# Mutating a minibinder against an NAD(P)-dependent oxidoreductase

The starting design was a 68-residue minibinder that laid two helices against a mostly helical surface of an NAD(P)-dependent oxidoreductase from Gammaproteobacteria. All structures and binding effects described here were computed, not measured.

Target sequence, possibly one domain of the enzyme: DKGSVKFVVYRGPVYNVLSQRVTRMGDTGTGQATKICNQLIVAANSALIAEAVALADRAGVDTTLLAPALAGGFADSKPFQILAPRMATHTFEPVQWKVQTLSKDLNNAVTLANNVNLDIPVAQKALLQLQTHQKNGFAEKDLATMIQVVEQ

Starting binder: SEEKLREFLKALEEAPAFREQYQRGERAIAAGDGDEDDEDAREDRIIAEGYKMMYLKALRRMREILAQ

Backbone model:
């Protein structure tokens, strides 16, 4: 499974001319961009999930039921199922993903977007929230602690 | 007391939802290839463990109330 699953992106005729070299090394170039996009979604979702859990709490929802209620639905994701329960119960140990790791990954996504002349303002806003959280001393804390930025 | 009844009913409502998601997670882990280095498998274990802890906490609270 690991190492055997590769993301292959086809971009039409020009890609075919270059594909011999890209196929041999394509896992490195396009695979890294695919990983950056994956981390973009995960990191930006962590900020949004924090907002959703905090909103639910202020609205009187039993936040421990939020992840089960949405399981399998359109809003569901592995990040949601991991982070929302931890946020609801304020369970930040053991550290599963560090804030600084996701901040770095999201910064890589912003850098790539700039290099290809693309605006990604949702990701940029999420990055600002992660960076603020880091400055508040949470760089090595669990990603679920992002809810504490929203709850203040 | 009325407060303990409310706490018991809350735990009673929560426990089946946590159990269902814990059991779903365990089935997903069992269906995998058993590669402990697989990131998907690690993610599935984290999800299942979280629901297991919430389930056991709900059960413990109910037992505590009944013992009073």
């Amino acid at each position: 499974d690991k190492g055997s699953v590769k993301f292959v992106v086809y971009r039409g005729p020009v890609y075919n001319v270059l594909s011999q070299r890209v196929t041999r090394m394509g896992d490195t170039g396009t695979g890294q961009a695919t990983k950056i996009c994956n981390q973009l979604i995960v990191a930006a979702n962590s900020a949004l999930i924090a907002e959703a859990v905090a909103l639910a709490d202020r609205a009187g929802v039993d936040t421990t039921l939020l992840a089960p209620a949405l399981a399998g639905g359109f809003a569901d994701s592995k990040p949601f199922q991991i982070l929302a329960p931890r946020m609801a119960t304020h369970t930040f140990e053991p550290v599963q993903w560090k804030v600084q790791t996701l901040s770095k990954d999201l910064n890589n996504a912003v850098t790539l977007a700039n290099n290809v002349n693309l605006d990604i303002p949702v990701a940029q806003k999420a990055l600002l929230q992660l960076q603020t959280h880091q400055k508040n001393g949470f760089a090595e804390k669990d990603l679920a602690t992002m809810i504490q930025v929203v709850e203040q | 007391s009325e407060e303990k009844l409310r706490e018991f009913l809350k735990a009673l409502e929560e426990a089946p939802a946590f159990r269902e998601q814990y059991q779903r997670g365990e089935r997903a882990i069992a269906a995998g290839d058993g590669d402990e280095d697989d990131e998907d498998a690690r993610e599935d274990r984290i999800i299942a463990e979280g629901y297991k802890m919430m389930y056991l906490k709900a059960l413990r609270r109910m037992r505590e109330i009944l013992a009073q």

On binder helix 1, E14, F18 and Q21 lay along the target's T64, L65 and P68, with E14 also near target D62. On helix 2, the acidic D40, E43 and D44 formed salt bridges with target K78, and R42 hydrogen-bonded to target Q96. Farther along, I46, I47, Y51 and M54 covered a patch that included the target's Q81, I82, P85 and W97. Each mutant was compared with its parent, the best design up to that point.

## 1. Y55H

Were the binder to take on Y55H, the predicted result would be a large loss of binding. Y55, on helix 2, had no steady contact with the target, yet the mutant could not be placed with confidence. The contacts did not explain this, though the tyrosine may have supported the binder's own fold. The parent was kept.

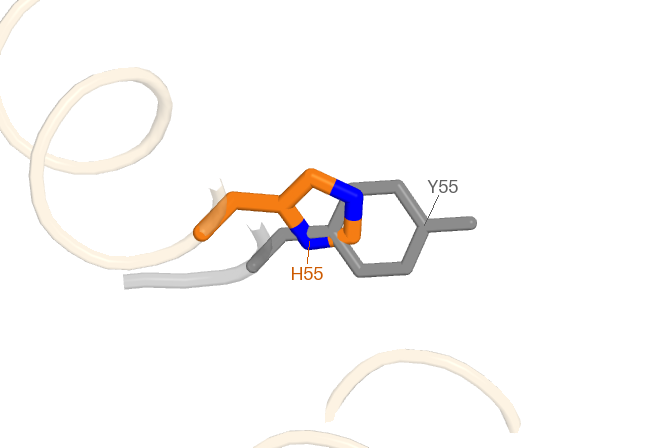
Y55H, with the old side chain gray and the new one orange; target residues, blue in close-ups, are too distant to appear here. In every panel, a dashed line is a polar contact in that particular model; some don't hold up in repeat predictions, and the text doesn't count them.

## 2. A17H/D38S

The computed outcome of A17H/D38S was a complex about as stable as before. On helix 1, A17 had grazed target L65 and P68, whereas histidine rested against L65. Binder position 38, in a loop, had no lasting target contact as either aspartate or serine. The pair brought no evident benefit and was dropped.

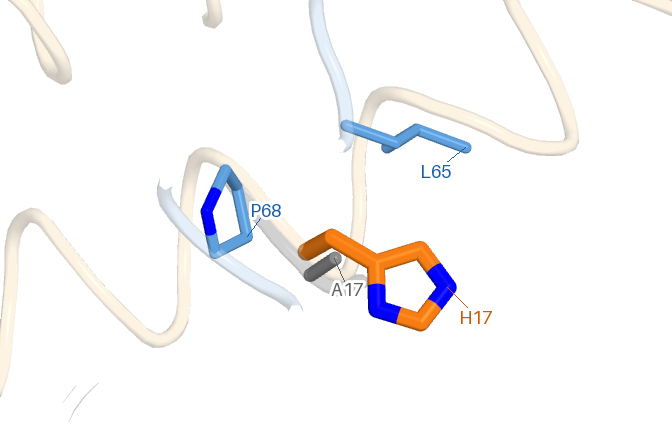
A17H beside target L65 and P68.

## 3. M54F

For M54F, the predicted consequence for complex formation was a loss. The helix 2 methionine had lain against target P85 and T89, and the mutant had no reliable bound arrangement. A flexible chain may fit this surface more easily than a rigid ring. M54 stayed.

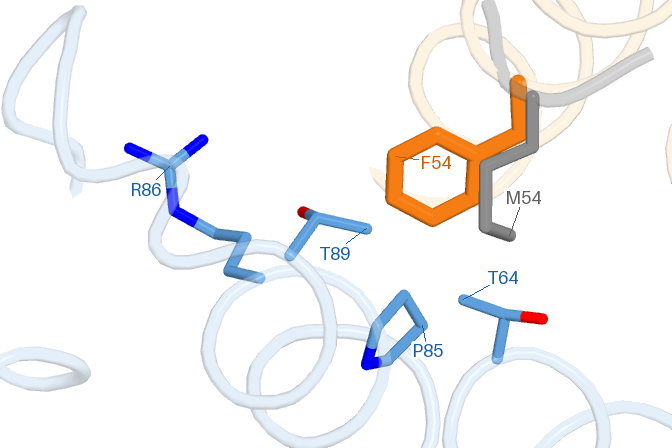
M54F with target T64, P85, R86 and T89.

## 4. Y51F

Y51F pushed predicted binding sharply downward. Y51, on helix 2, had packed against target P68 and Q81 and hydrogen-bonded to Q81, while the mutant's placement was uncertain. Phenylalanine keeps the ring and lacks only the hydroxyl, so the hydrogen bond was probably important. The tyrosine was retained.

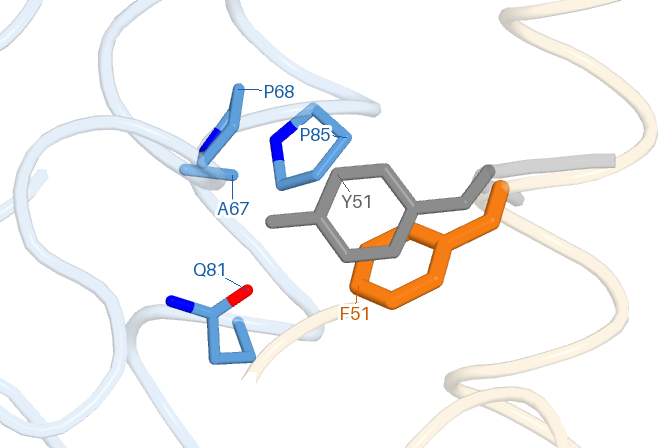
Y51F among target A67, P68, Q81 and P85.

## 5. D35M/I47A

For this binder, D35M/I47A was predicted to hinder binding severely. Loop residue D35 had no steady target partner, but I47 on helix 2 had nestled against target K78, Q81 and I82. No trustworthy complex emerged, and the pair was discarded. Alanine plausibly left a gap in the interface, although neither mutation was tested alone.

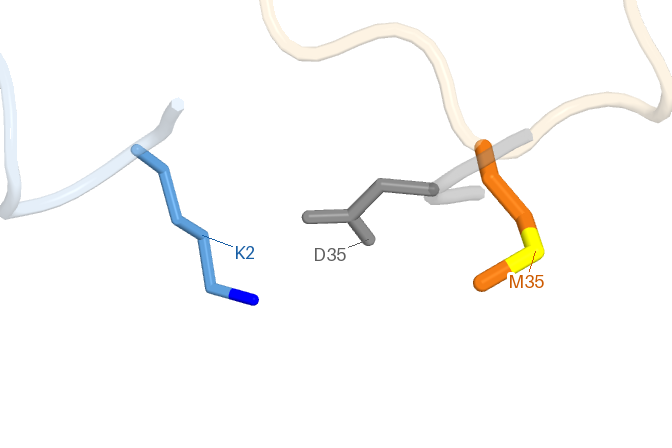
D35M near target K2, with the mutant laid onto the parent's pose.

## 6. F18L/I46V

With F18L/I46V in place, the binder was expected to hold the target more loosely. F18 on helix 1 had covered target T64, L65 and P68, and I46 on helix 2 had met target I82, Q96 and W97. The mutant's position on the target was unresolved. Both replacements were smaller hydrophobic residues, so lost packing at either site could have been responsible. Neither was kept.

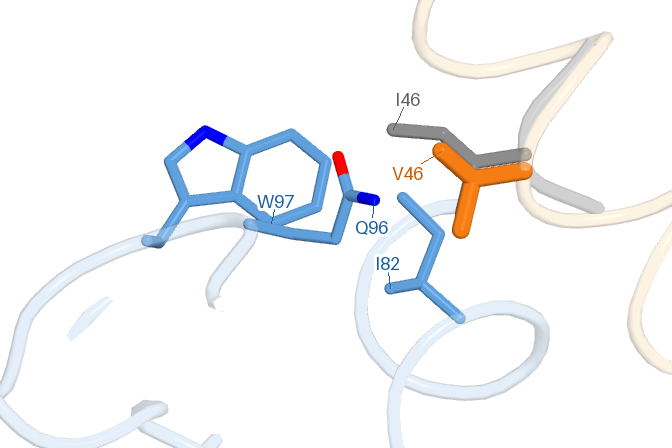
I46V beside target I82, Q96 and W97.

## 7. F18R

Were the binder to adopt F18R, the modelled result would be a large loss of binding. No dependable pose remained to show what arginine touched. The ring had occupied a largely nonpolar patch around target L65 and P68, where burying a charge would probably be costly. F18 remained.

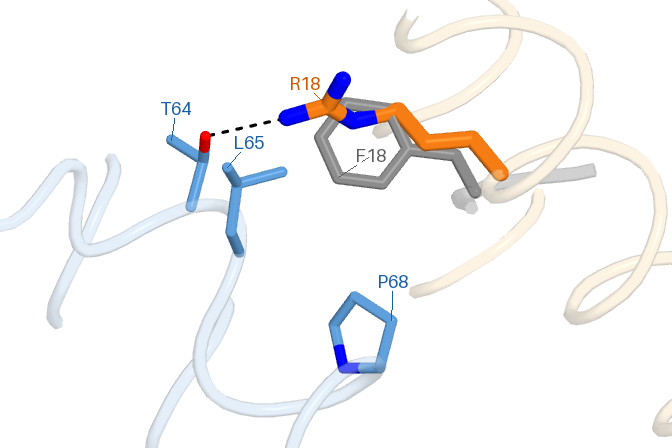
F18R with target T64, L65 and P68.

## 8. E14R

The predicted outcome of E14R was a much more stable complex. The helix 1 glutamate had held a negative charge close to target D62. Arginine formed a salt bridge there instead, while preserving the hydrogen bond to target T64 and the packing against L65. Turning repulsion into attraction was the likeliest source of the gain.

Nearby, binder E13 picked up contact with target L65 as binder F18 lost it, and binder M54 reached target T64. This mutant became the parent.

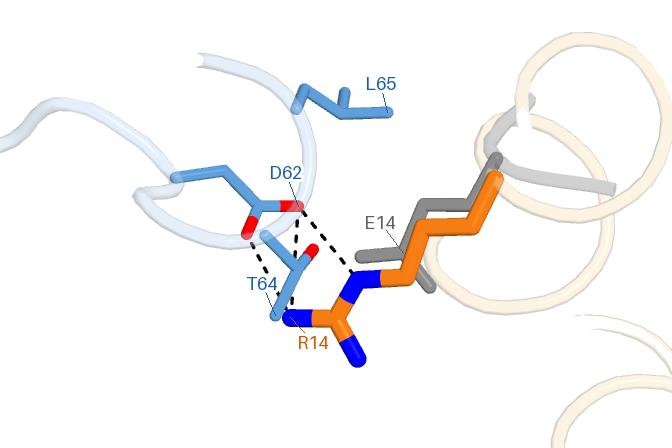
E14R with target D62, T64 and L65.

## 9. R24L

For R24L, the computed consequence was a loss in complex formation. R24, on helix 1, had only brushed target A71, G72 and D76. Leucine made no steady contact, and binder M54 lost its contact with target T64. Arginine may have offered a loose attraction to the acidic D76, though such faint contacts left the cause uncertain. R24 was kept.

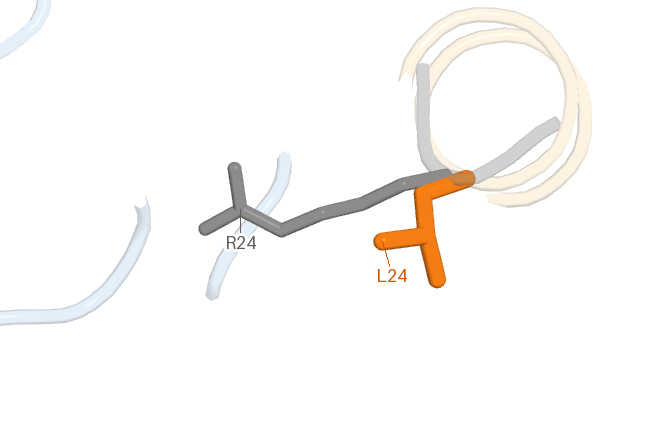
R24L, with the old binder laid onto the new pose and no target residue near enough to draw.

## 10. E43M

E43M drove predicted binding steeply downward. E43, on helix 2, had lain against target K78, I82 and W97 and formed a salt bridge with K78. The mutant could not be positioned reliably. In this parent, methionine apparently could not make up for what glutamate supplied, and the parent stood.

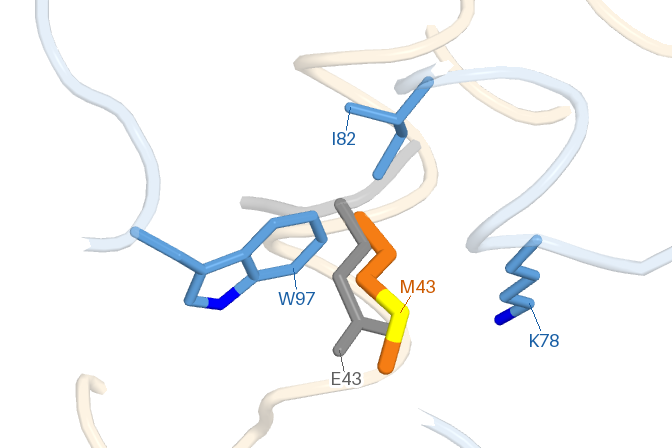
E43M beside target K78, I82 and W97.

## 11. Q21M

For this binder, Q21M was predicted to help binding. The helix 1 glutamine had touched target P68, and methionine extended that contact to A71. Proline and alanine offer a nonpolar surface, which probably suited a thioether better than an amide. Binder Y51 also gained packing against target P85, while binder F18 lost its contact with target P68. Q21M joined E14R in the parent.

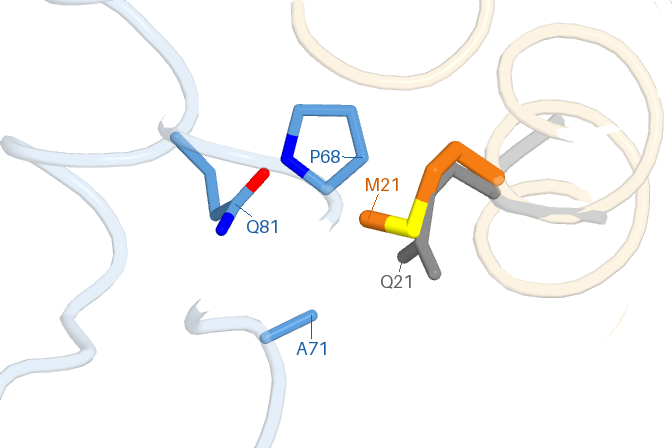
Q21M with target P68, A71 and Q81.

## 12. E13R

Once E13R was introduced, the binder was expected to bind about as before. Glutamate and arginine at this helix 1 position both leaned on target L65. That contact presumably used the hydrocarbon part of each side chain, leaving the terminal charge with little influence. The parent was unchanged.

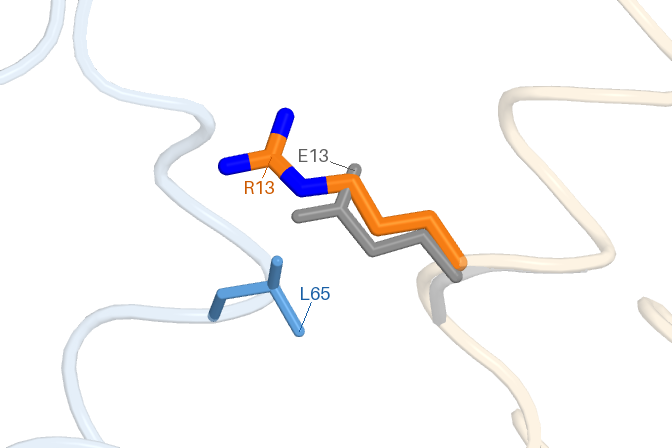
E13R next to target L65.

## 13. R14K

Were the binder to take on R14K, predicted binding would weaken. Lysine preserved the salt bridge to target D62, the hydrogen bond to T64 and the contact with L65. The differences lay elsewhere: binder F18 replaced binder E13 against target L65, and binder M54 came away from target P85.

Positive charge alone therefore seemed insufficient to match arginine, whose longer reach and broad guanidinium group may have seated the helices better. R14 stayed.

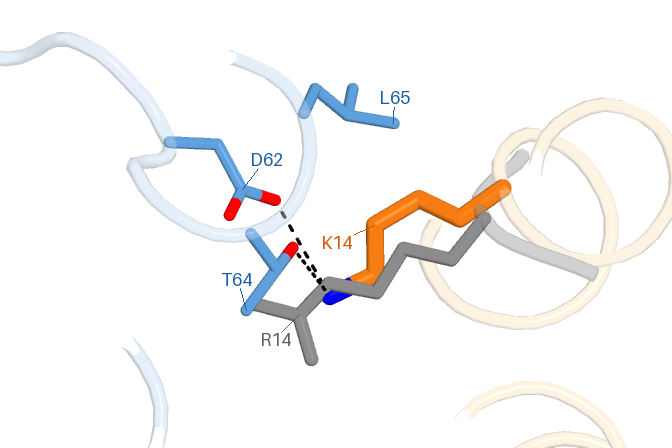
R14K with target D62, T64 and L65.

## 14. G34D

The modelled outcome of G34D was an essentially unchanged complex. Neither glycine nor aspartate at this binder loop position engaged the target steadily, which probably explained the tolerance. The mutation was not carried forward.

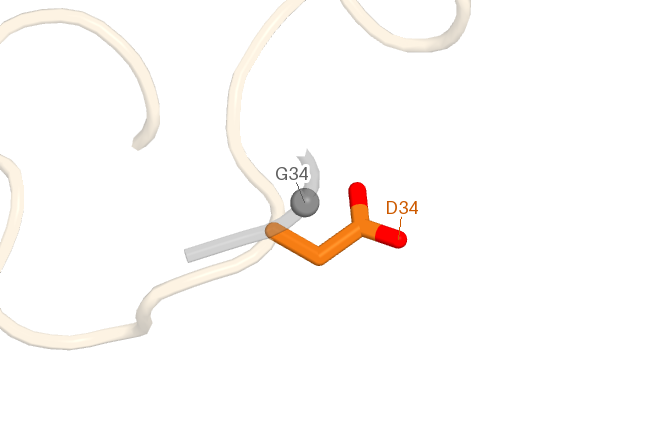
G34D, with no target residue close enough to be shown.

## 15. E13R/E43M

For E13R/E43M, the predicted consequence for complex formation was a gain. On helix 1, R13 only skimmed target L65, against which E13 had packed. On helix 2, M43 gave up the salt bridge to target K78 but kept the packing against K78, I82 and W97 and added P79. Binder I46 lost contact with target W97. Both mutations were carried forward.

Neither had helped alone: E13R was neutral in this same parent, and E43M fared very poorly before Q21M was present. Methionine's nonpolar packing may have paid off only with M21, R13 or both in place. The contacts did not settle which, so the gain could not be assigned to one mutation.

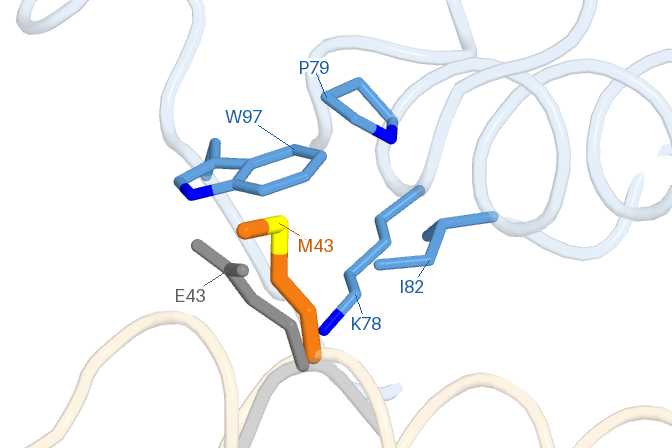
E43M among target K78, P79, I82 and W97.

## 16. M43F

M43F pushed computed binding downward. The ring on helix 2 still met target K78, I82 and W97 but missed P79, and binder R42 lost a hydrogen bond to target Q96. Hydrophobicity alone seemed not to be enough, and the bulkier, stiffer side chain may have disturbed its neighbor. M43 was retained.

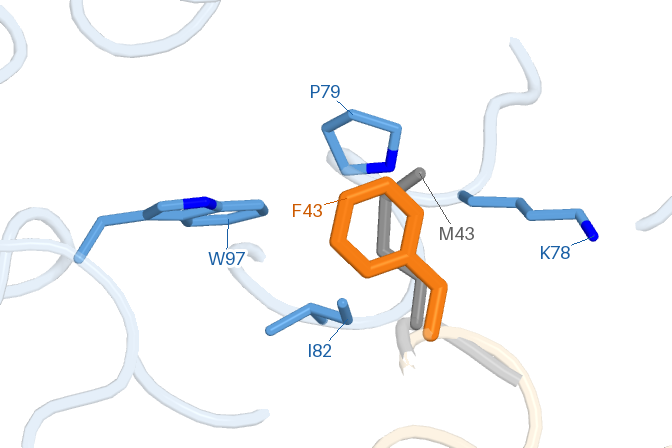
M43F among target K78, P79, I82 and W97.

## The final design and what the target wants

The best design carried E13R/E14R/Q21M/E43M. It had a confidently modelled interface and was predicted to bind far better than the starting design.

Final binder: SEEKLREFLKALRRAPAFREMYQRGERAIAAGDGDEDDEDARMDRIIAEGYKMMYLKALRRMREILAQ

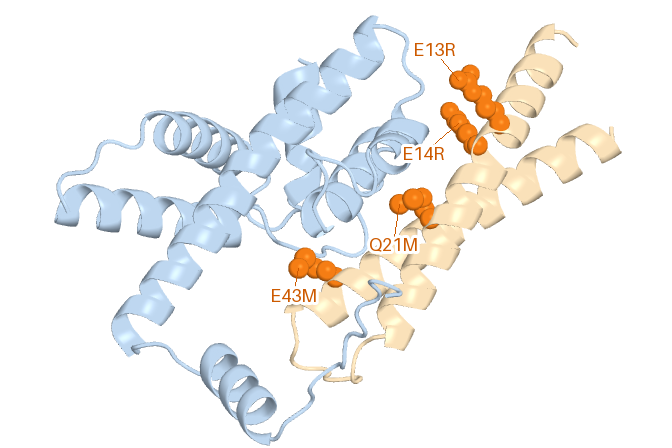
The whole final complex, with the target pale blue, the binder pale orange and the side chains that differ from the start as orange spheres.

On binder helix 1, the predictions favored a positive charge at position 14, facing target D62, with arginine ahead of lysine and far ahead of glutamate. They also preferred methionine to glutamine at 21, over target P68 and A71. They supported keeping phenylalanine at 18, where arginine fared poorly, and arginine at 24, despite its marginal contacts.

On binder helix 2, they favored tyrosine at 51 to hydrogen-bond with target Q81, and flexible methionine at 54 against target P85. Isoleucines at 46 and 47, around target I82, appeared worth preserving, although each was shortened only in a double mutant. Binder D44 still formed a salt bridge with target K78, and binder R42 and E39 hydrogen-bonded to target Q96 and W97, respectively, but none of these was varied. Methionine at binder position 43 was favored over glutamate only in the design that also had R13 and M21.

Overall, the predictions favored a binder that complements target D62 and K78 with opposite charges and covers the nonpolar surface between them with well-fitting side chains. They argued against an acid at binder position 14, phenylalanine at 43, 51 or 54, and histidine in place of Y55, even though that tyrosine made no steady contact with the target.